The target was a cell division protein from Corynebacterium.

Target sequence: MEPLNPVQIERDLRETNQRIYKGVEIVSKRYAEFLKAKSEYEDAQAHALLAAEGSIKDKEAQATIATKESRDARDVADAAYRRAKDLLRAVEGEQSALQTISAGIRQAYAGAHHGTP

Starting minibinder sequence: SEEAYLKIDKIEQDFLMAAADEFTKSLDKEEKEGVPAGDRILEELQSALSRLREEAVAKMLEADEEAKKEKAAAAQ

Predicted structure:
Amino acid sequence: MEPLNPVQIERDLRETNQRIYKGVEIVSKRYAEFLKAKSEYEDAQAHALLAAEGSIKDKEAQATIATKESRDARDVADAAYRRAKDLLRAVEGEQSALQTISAGIRQAYAGAHHGTP
Amino acid sequence: SEEAYLKIDKIEQDFLMAAADEFTKSLDKEEKEGVPAGDRILEELQSALSRLREEAVAKMLEADEEAKKEKAAAAQ
């Protein structure tokens, strides 16, 4: 009834791989953005501590106040990265669940295809 | 049968393609709406993925039933 076309199957596989890789690339870019923001915050904090005066606690308070903007930028980038990872985990979890179901159905067809990973 | 096996593979590929699309949409939403919307966007993605999985399973079970009917008919 619905004959499978080998050319169409190969095209679908390539498109699926491309879409998955694009998503993973976005997650990787967000991780790189977080690392950059983290480095910028650490530099800002070191400079603020060196410029601060008073007791150790006074210096820490001054640095905390002076670095709020870079600290917030780091935290936003960290959250963006973690959310992207959570979204990717949701996709991987559902794919894993579907593969478990499909493996059970395939076992009913042919034991010879019960294979190694 | 071989045809049923290929149908299962096709259904899995279609699921992955649709899931990748939903994932990309969720990333785009998060970019536009920002981090505070993150929990809601994740819940929406999980719901969409669950619906896609349920649809894929239904198609797999249908293909399985068709294969069983074909096998029974061929044995006669």

All structures and outcomes described here were predicted computationally, and none was measured in an experiment.

## Candidate 1

Y5Q/I8D/M17Y was predicted to bind far worse than the starting design, which served as the template (the best design so far). Binder Y5, I8 and M17 had rested against target R106, I105 and R19, respectively. The candidate could not be placed reliably on the target. A carboxylate beside nonpolar I105 may have been costly, but the changes were not separated.

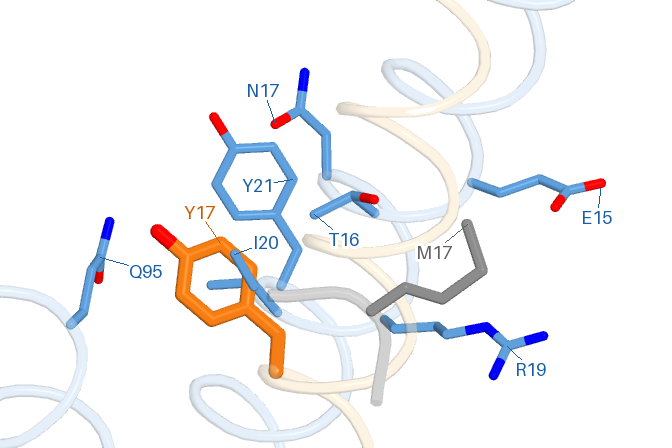
M17Y overlaid on the template's pose near target E15, T16 and R19, with the old side chain gray, the new one orange and target residues blue. Only one of the repeated predictions is pictured each time, with dashes for its possible hydrogen bonds; the text counts only contacts that most of the models share.

## Candidate 2

E3R/D39L/M60H was predicted to be strongly deleterious. Binder E3 had only grazed target M1, whereas D39 had formed a salt bridge with target R83, and M60 had nestled against target L98, S102 and I105. No dependable complex emerged. Losing either the charge pair or the methionine packing could have been responsible.

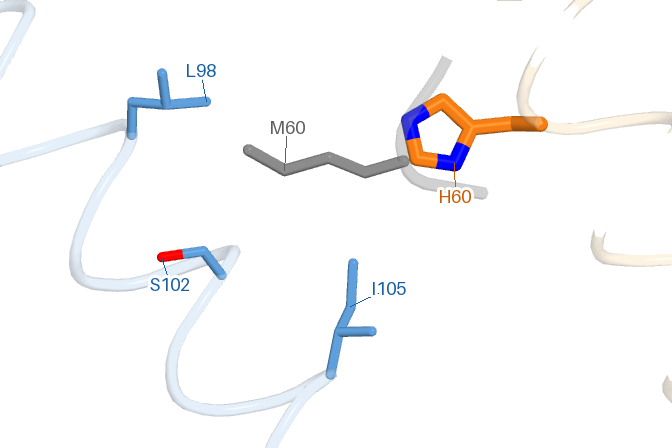
M60H overlaid on the template's pose, with target L98, S102 and I105.

## Candidate 3

L27R/G38S/L45F was inferior by the score. Binder L27 had packed against target I26, A84 and L87, but arginine made only marginal contact there. Although S38 met target R83 and F45 extended to target A90 and V91, the salt bridge from binder E30 to target R30 disappeared, as did some packing by binder V35 and L42. A charged residue at the largely nonpolar site of L27 plausibly outweighed the gains.

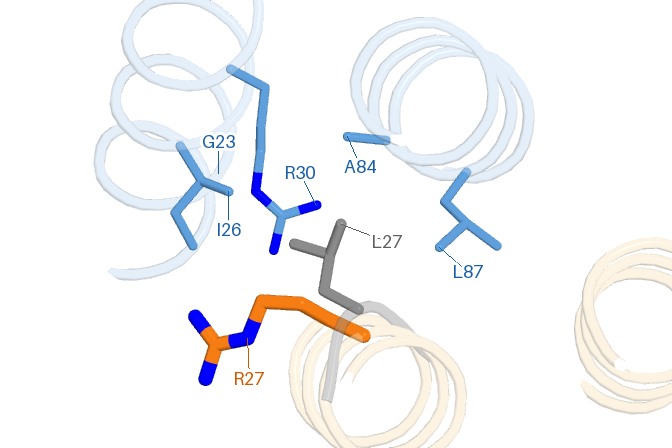
L27R with target I26, R30, A84 and L87.

## Candidate 4

M60Q alone was predicted to bind far worse than the template. The methionine had lain against target L98, S102 and I105, and its replacement left no reliable binding mode. Glutamine is similar in length but ends in a polar amide, which suggested that this site needed a hydrophobic side chain. That reading also fitted candidate 2, which carried histidine here.

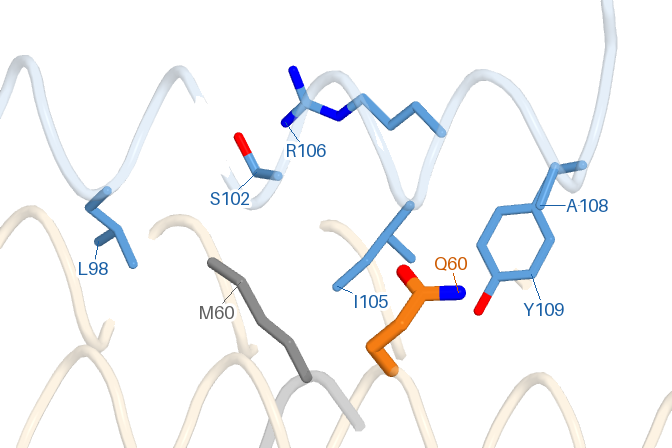
M60Q overlaid on the template's pose near target L98, S102 and I105.

## Candidate 5

I8Q was predicted to be neutral, and the template was retained. Packing against target I105 gave way to contact with target R106 and hydrogen bonds to both R106 and the target S102 backbone. Binder L61 meanwhile came against I105. These interactions appeared to compensate for the lost isoleucine.

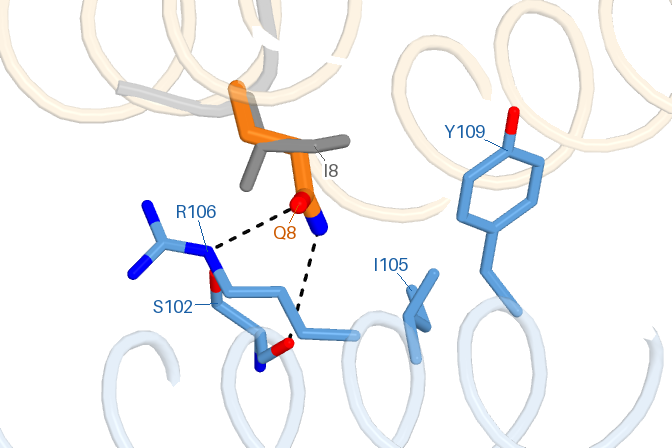
I8Q with target S102, I105, R106 and Y109.

## Candidate 6

With E12N, the binder was predicted to bind worse. The glutamate had made a hydrogen bond to target S102 and a salt bridge with target R106. The shorter, uncharged asparagine scarcely reached target L98, Q99 and R106, so it probably gave up those interactions without supplying anything in their place.

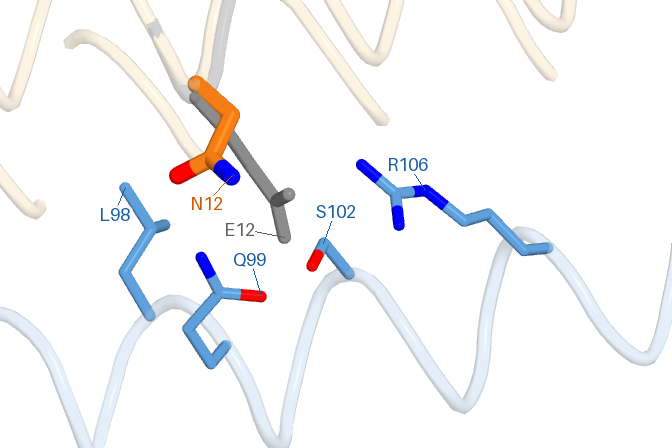
E12N with target L98, Q99, S102 and R106.

## Candidate 7

D9R/F15I/R53Y was far inferior by the score. In the template, binder D9 and R53 had formed salt bridges with target R106 and E94, respectively, while F15 had leaned on target E94 and L98. The candidate's position on the target was uncertain. Placing a positive charge near R106, removing the partner of E94 and losing the phenylalanine ring could each have contributed.

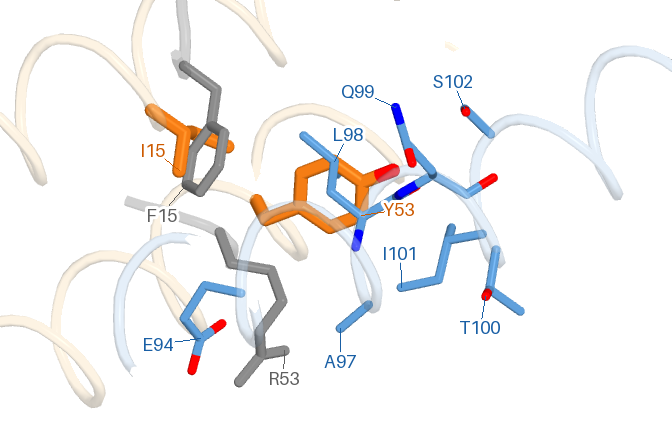
R53Y and F15I overlaid on the template's pose near target E94, L98 and I101.

## Candidate 8

A19E was predicted to be highly deleterious. Binder A19 had only brushed target V91, yet the glutamate variant yielded no credible complex. A larger, charged group was probably hard to accommodate beside the valine. A position with little contact could therefore still be tightly constrained.

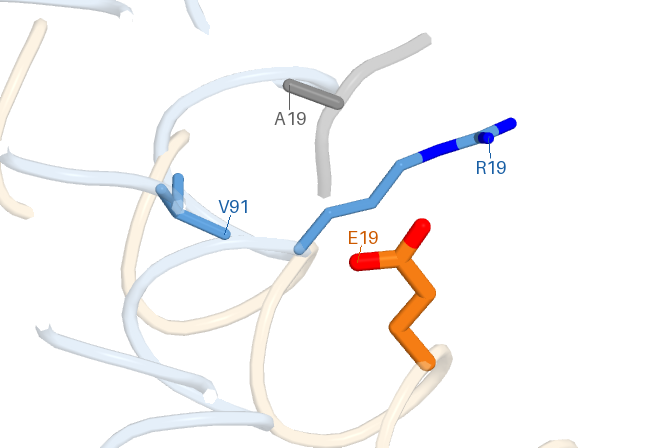
A19E overlaid on the template's pose, with target R19 and V91.

## Candidate 9

The F23H candidate was predicted to bind much worse. Binder F23 had occupied a nonpolar patch formed by target G23, L87, L88 and V91, where the glycine left room for a ring. No trustworthy arrangement was obtained with histidine. Although also aromatic, it is smaller and more polar, and presumably suited this surface poorly.

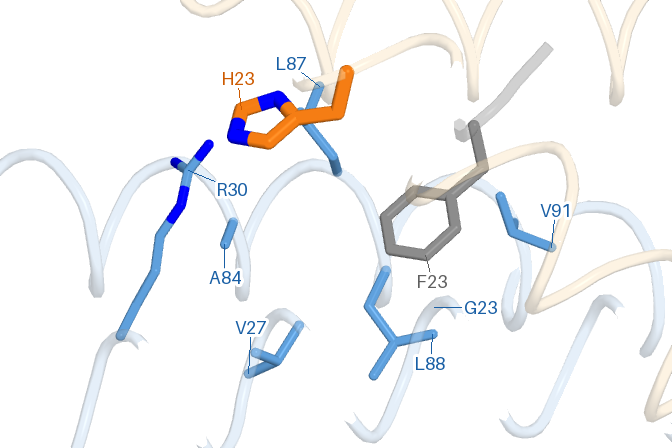
F23H overlaid on the template's pose near target G23, L87, L88 and V91.

## Candidate 10

G38D was predicted to be beneficial and entered the template. A glancing contact with target R83 became a hydrogen bond from the binder backbone, and binder V35 also met R83. Farther away, binder L16 exchanged packing on target T16 for a backbone hydrogen bond to target Q95, M17 reached target E15, and L27 lost its backbone bond to target R30. Since the aspartate formed no salt bridge, the gain may have reflected a small repositioning of the binder.

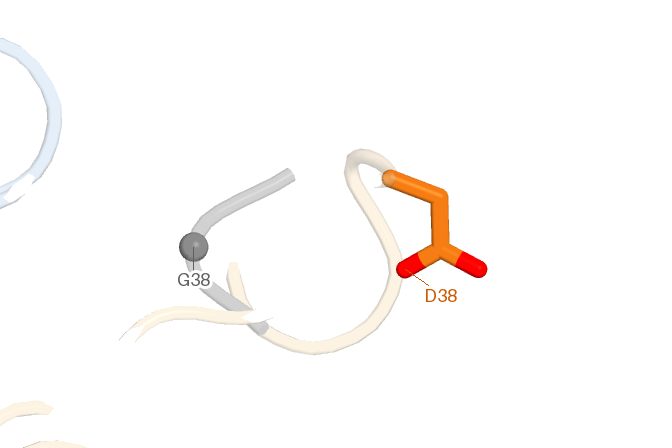
G38D with the previous binder overlaid on the new pose and no target residue near enough to be drawn.

## Candidate 11

E12L/L16K/D64V was superior by the score and became the template. Binder L12 traded the glutamate's polar bonds for packing against target L98 and Q99. K16 preserved the contacts with target Q95 and added a hydrogen bond to Q99. V64 stayed against target Y109, now joined by binder K68, but lost the hydrogen bond to it and the contact with target I105. Unlike asparagine in candidate 6, leucine at position 12 offered replacement contacts, although its own contribution was not isolated.

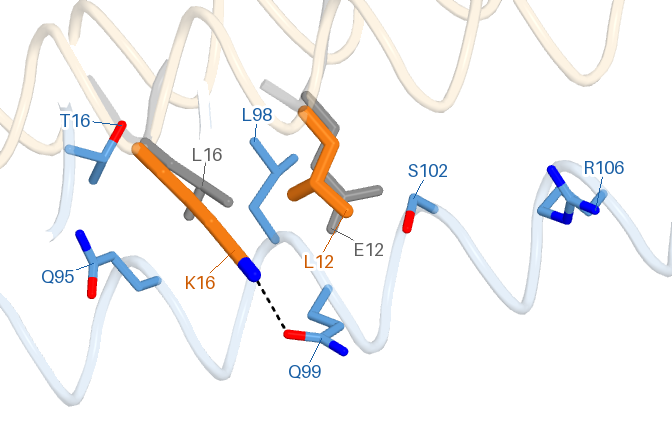
E12L and L16K with target Q95, L98, Q99, S102 and R106.

## Candidate 12

T24L was predicted to bind better and was carried forward. The threonine had hydrogen-bonded to the backbone of target R19, whereas leucine lay against target R19 and K22. Arginine and lysine have long aliphatic stems, and covering these may have outweighed the loss of both the hydrogen bond and a contact between binder E31 and target I26.

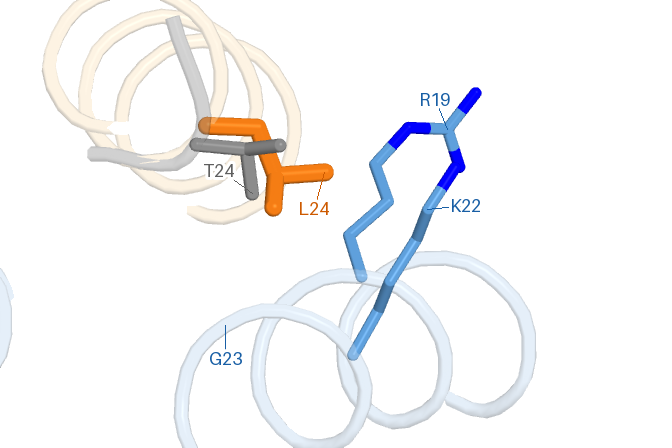
T24L with target R19, K22 and G23.

## Candidate 13

K16L/E30Y/V64F was about level with the template by the score and was not adopted. Binder L16 lacked the hydrogen bond to target Q99, and Y30 exchanged the salt bridge with target R30 for packing against target R83 and L87. F64 added contact with target A108, while binder D38 lost its backbone bond to R83. Added packing and lost polar interactions may have roughly cancelled.

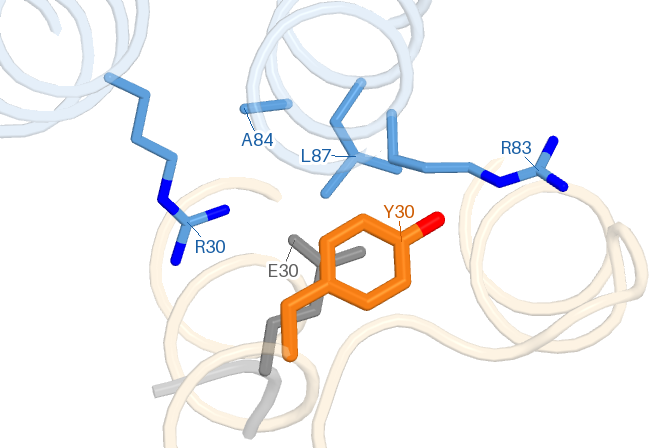
E30Y with target R30, R83, A84 and L87.

## Candidate 14

E30L/D38G/K71E was predicted to be beneficial and replaced the template. Binder L30 gave up the salt bridge but still touched target R30 and also reached target R83 and A84. E71 hydrogen-bonded to target Y109 and H113, where lysine had simply rested on H113. Binder I41 and L42 gained contacts with target L87 and R83, respectively. The restored G38 kept the backbone bond to R83, which thus did not require aspartate in this setting. No single change could be credited.

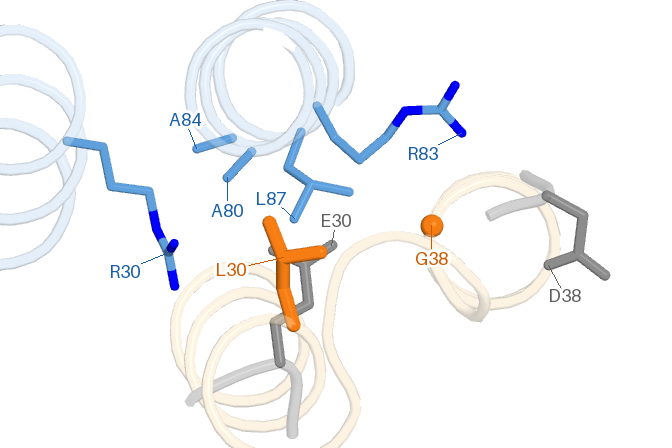
E30L and D38G with target R30, A80, R83 and A84.

## Candidate 15

Y5F was predicted to bind about as well as the template, which was kept. Phenylalanine remained against target R106 and Y109 but lost the contact with target P117 and the backbone hydrogen bond to R106. The aromatic ring appeared sufficient without its hydroxyl.

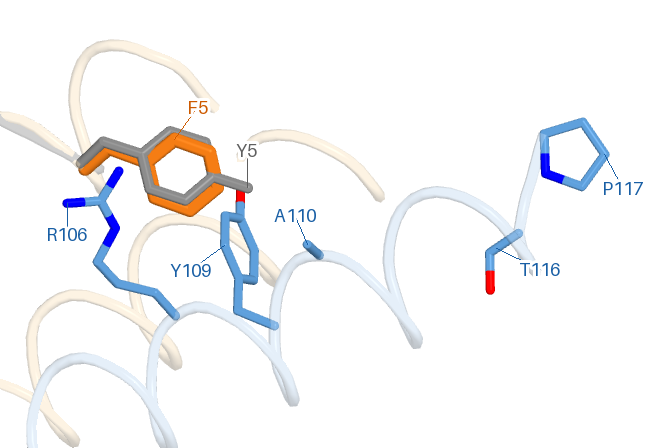
Y5F with target R106, Y109 and P117.

## Candidate 16

The predicted effect of D9E/K16M/M17I was neutral, and the changes were not retained. Binder E9 maintained the salt bridge with target R106 and reached target L4. M16 replaced the hydrogen bond to target Q99 with packing against it and target T16. I17 touched target D12, E15 and R19, as methionine had. Binder K7 lost contact with L4, but the broad preservation of interactions probably accounted for the tolerance.

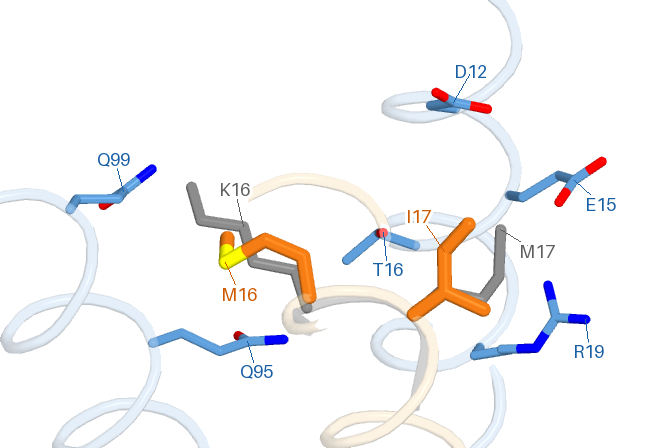
M17I and K16M with target D12, E15, T16, R19, Q95 and Q99.

## Candidate 17

L42M was comparable to the template by the score and was set aside. Methionine stayed on target D86 and L87 while shifting from target R83 to A90. Binder L45 gained contact with target V91, whereas binder L27, G38 and L49 lost interactions. The flexible side chain seemed to redistribute the packing without improving it.

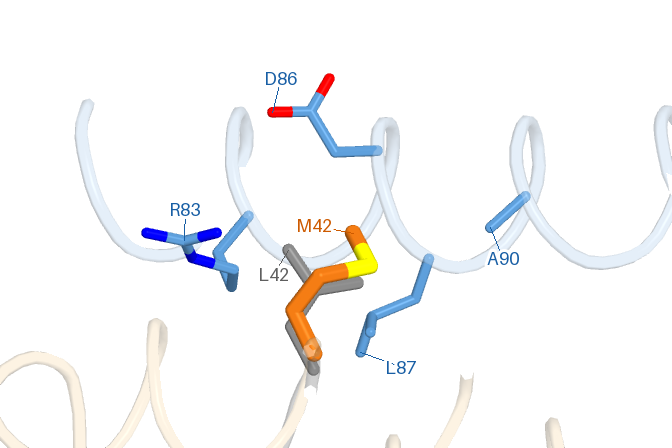
L42M with target R83, D86, L87 and A90.

## Candidate 18

M17N/A19W/I41M was predicted to bind far worse and was not adopted. Binder N17 made a hydrogen bond to target R19 in place of broader packing, and M41 largely withdrew from target L87. W19 covered target E94, Q95 and L98, the very residues with which binder F15 lost contact. Tryptophan may therefore have displaced F15, consistent with the limited room at position 19 suggested by candidate 8, although the accompanying changes could also have mattered.

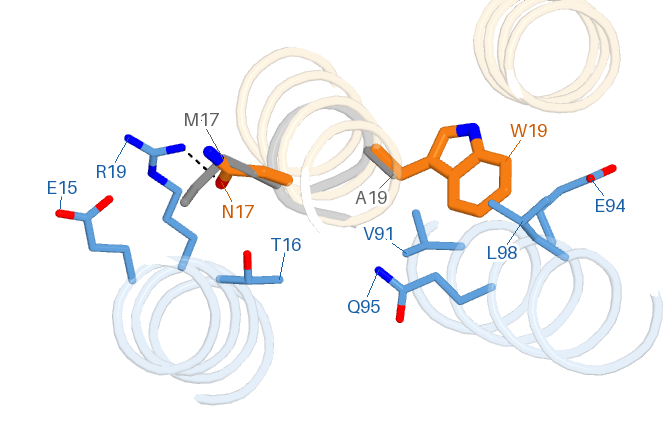
M17N and A19W with target R19, V91, E94, Q95 and L98.

## Final design and target preferences

Candidate 14 was the best overall and was predicted to bind far better than the starting design. Its net changes were E12L/L16K/T24L/E30L/D64V/K71E, position 38 having returned to glycine.

Final sequence: SEEAYLKIDKILQDFKMAAADEFLKSLDKLEKEGVPAGDRILEELQSALSRLREEAVAKMLEAVEEAKKEEAAAAQ

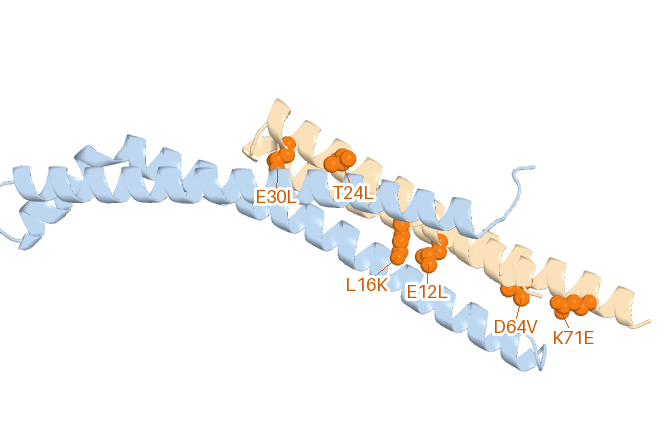
The final complex, with the target pale blue, the binder pale orange and side chains that differ from the start shown as orange spheres.

The predictions favored a hydrophobic face spanning both binder helices. Single changes gave the clearest support for phenylalanine at position 23, against target G23, L87, L88 and V91; methionine at 60, against target L98, S102 and I105; and leucine at 24, along target R19 and K22. Binder L12, F15, L27, L30 and V64 extended this face, but were assessed only in combinations.

Around it, the favored design retained salt bridges from binder D9, K10, D21, D39 and R53 to target R106, D12, R19, R83 and E94, respectively. It also had hydrogen bonds from binder K16 to target Q99 and from binder E71 to target Y109 and H113. Binder positions 5, 9, 17 and 42 tolerated similar side chains, position 8 accepted glutamine, and position 16 accommodated lysine, leucine or methionine.

The predictions disfavored polar replacements at binder positions 23 and 60, a large or charged residue in place of A19, and a short polar residue at 12 that neither paired with target R106 nor packed against target L98. Combined changes suggested, less firmly, avoiding aspartate at binder position 8 and arginine at 9 or 27.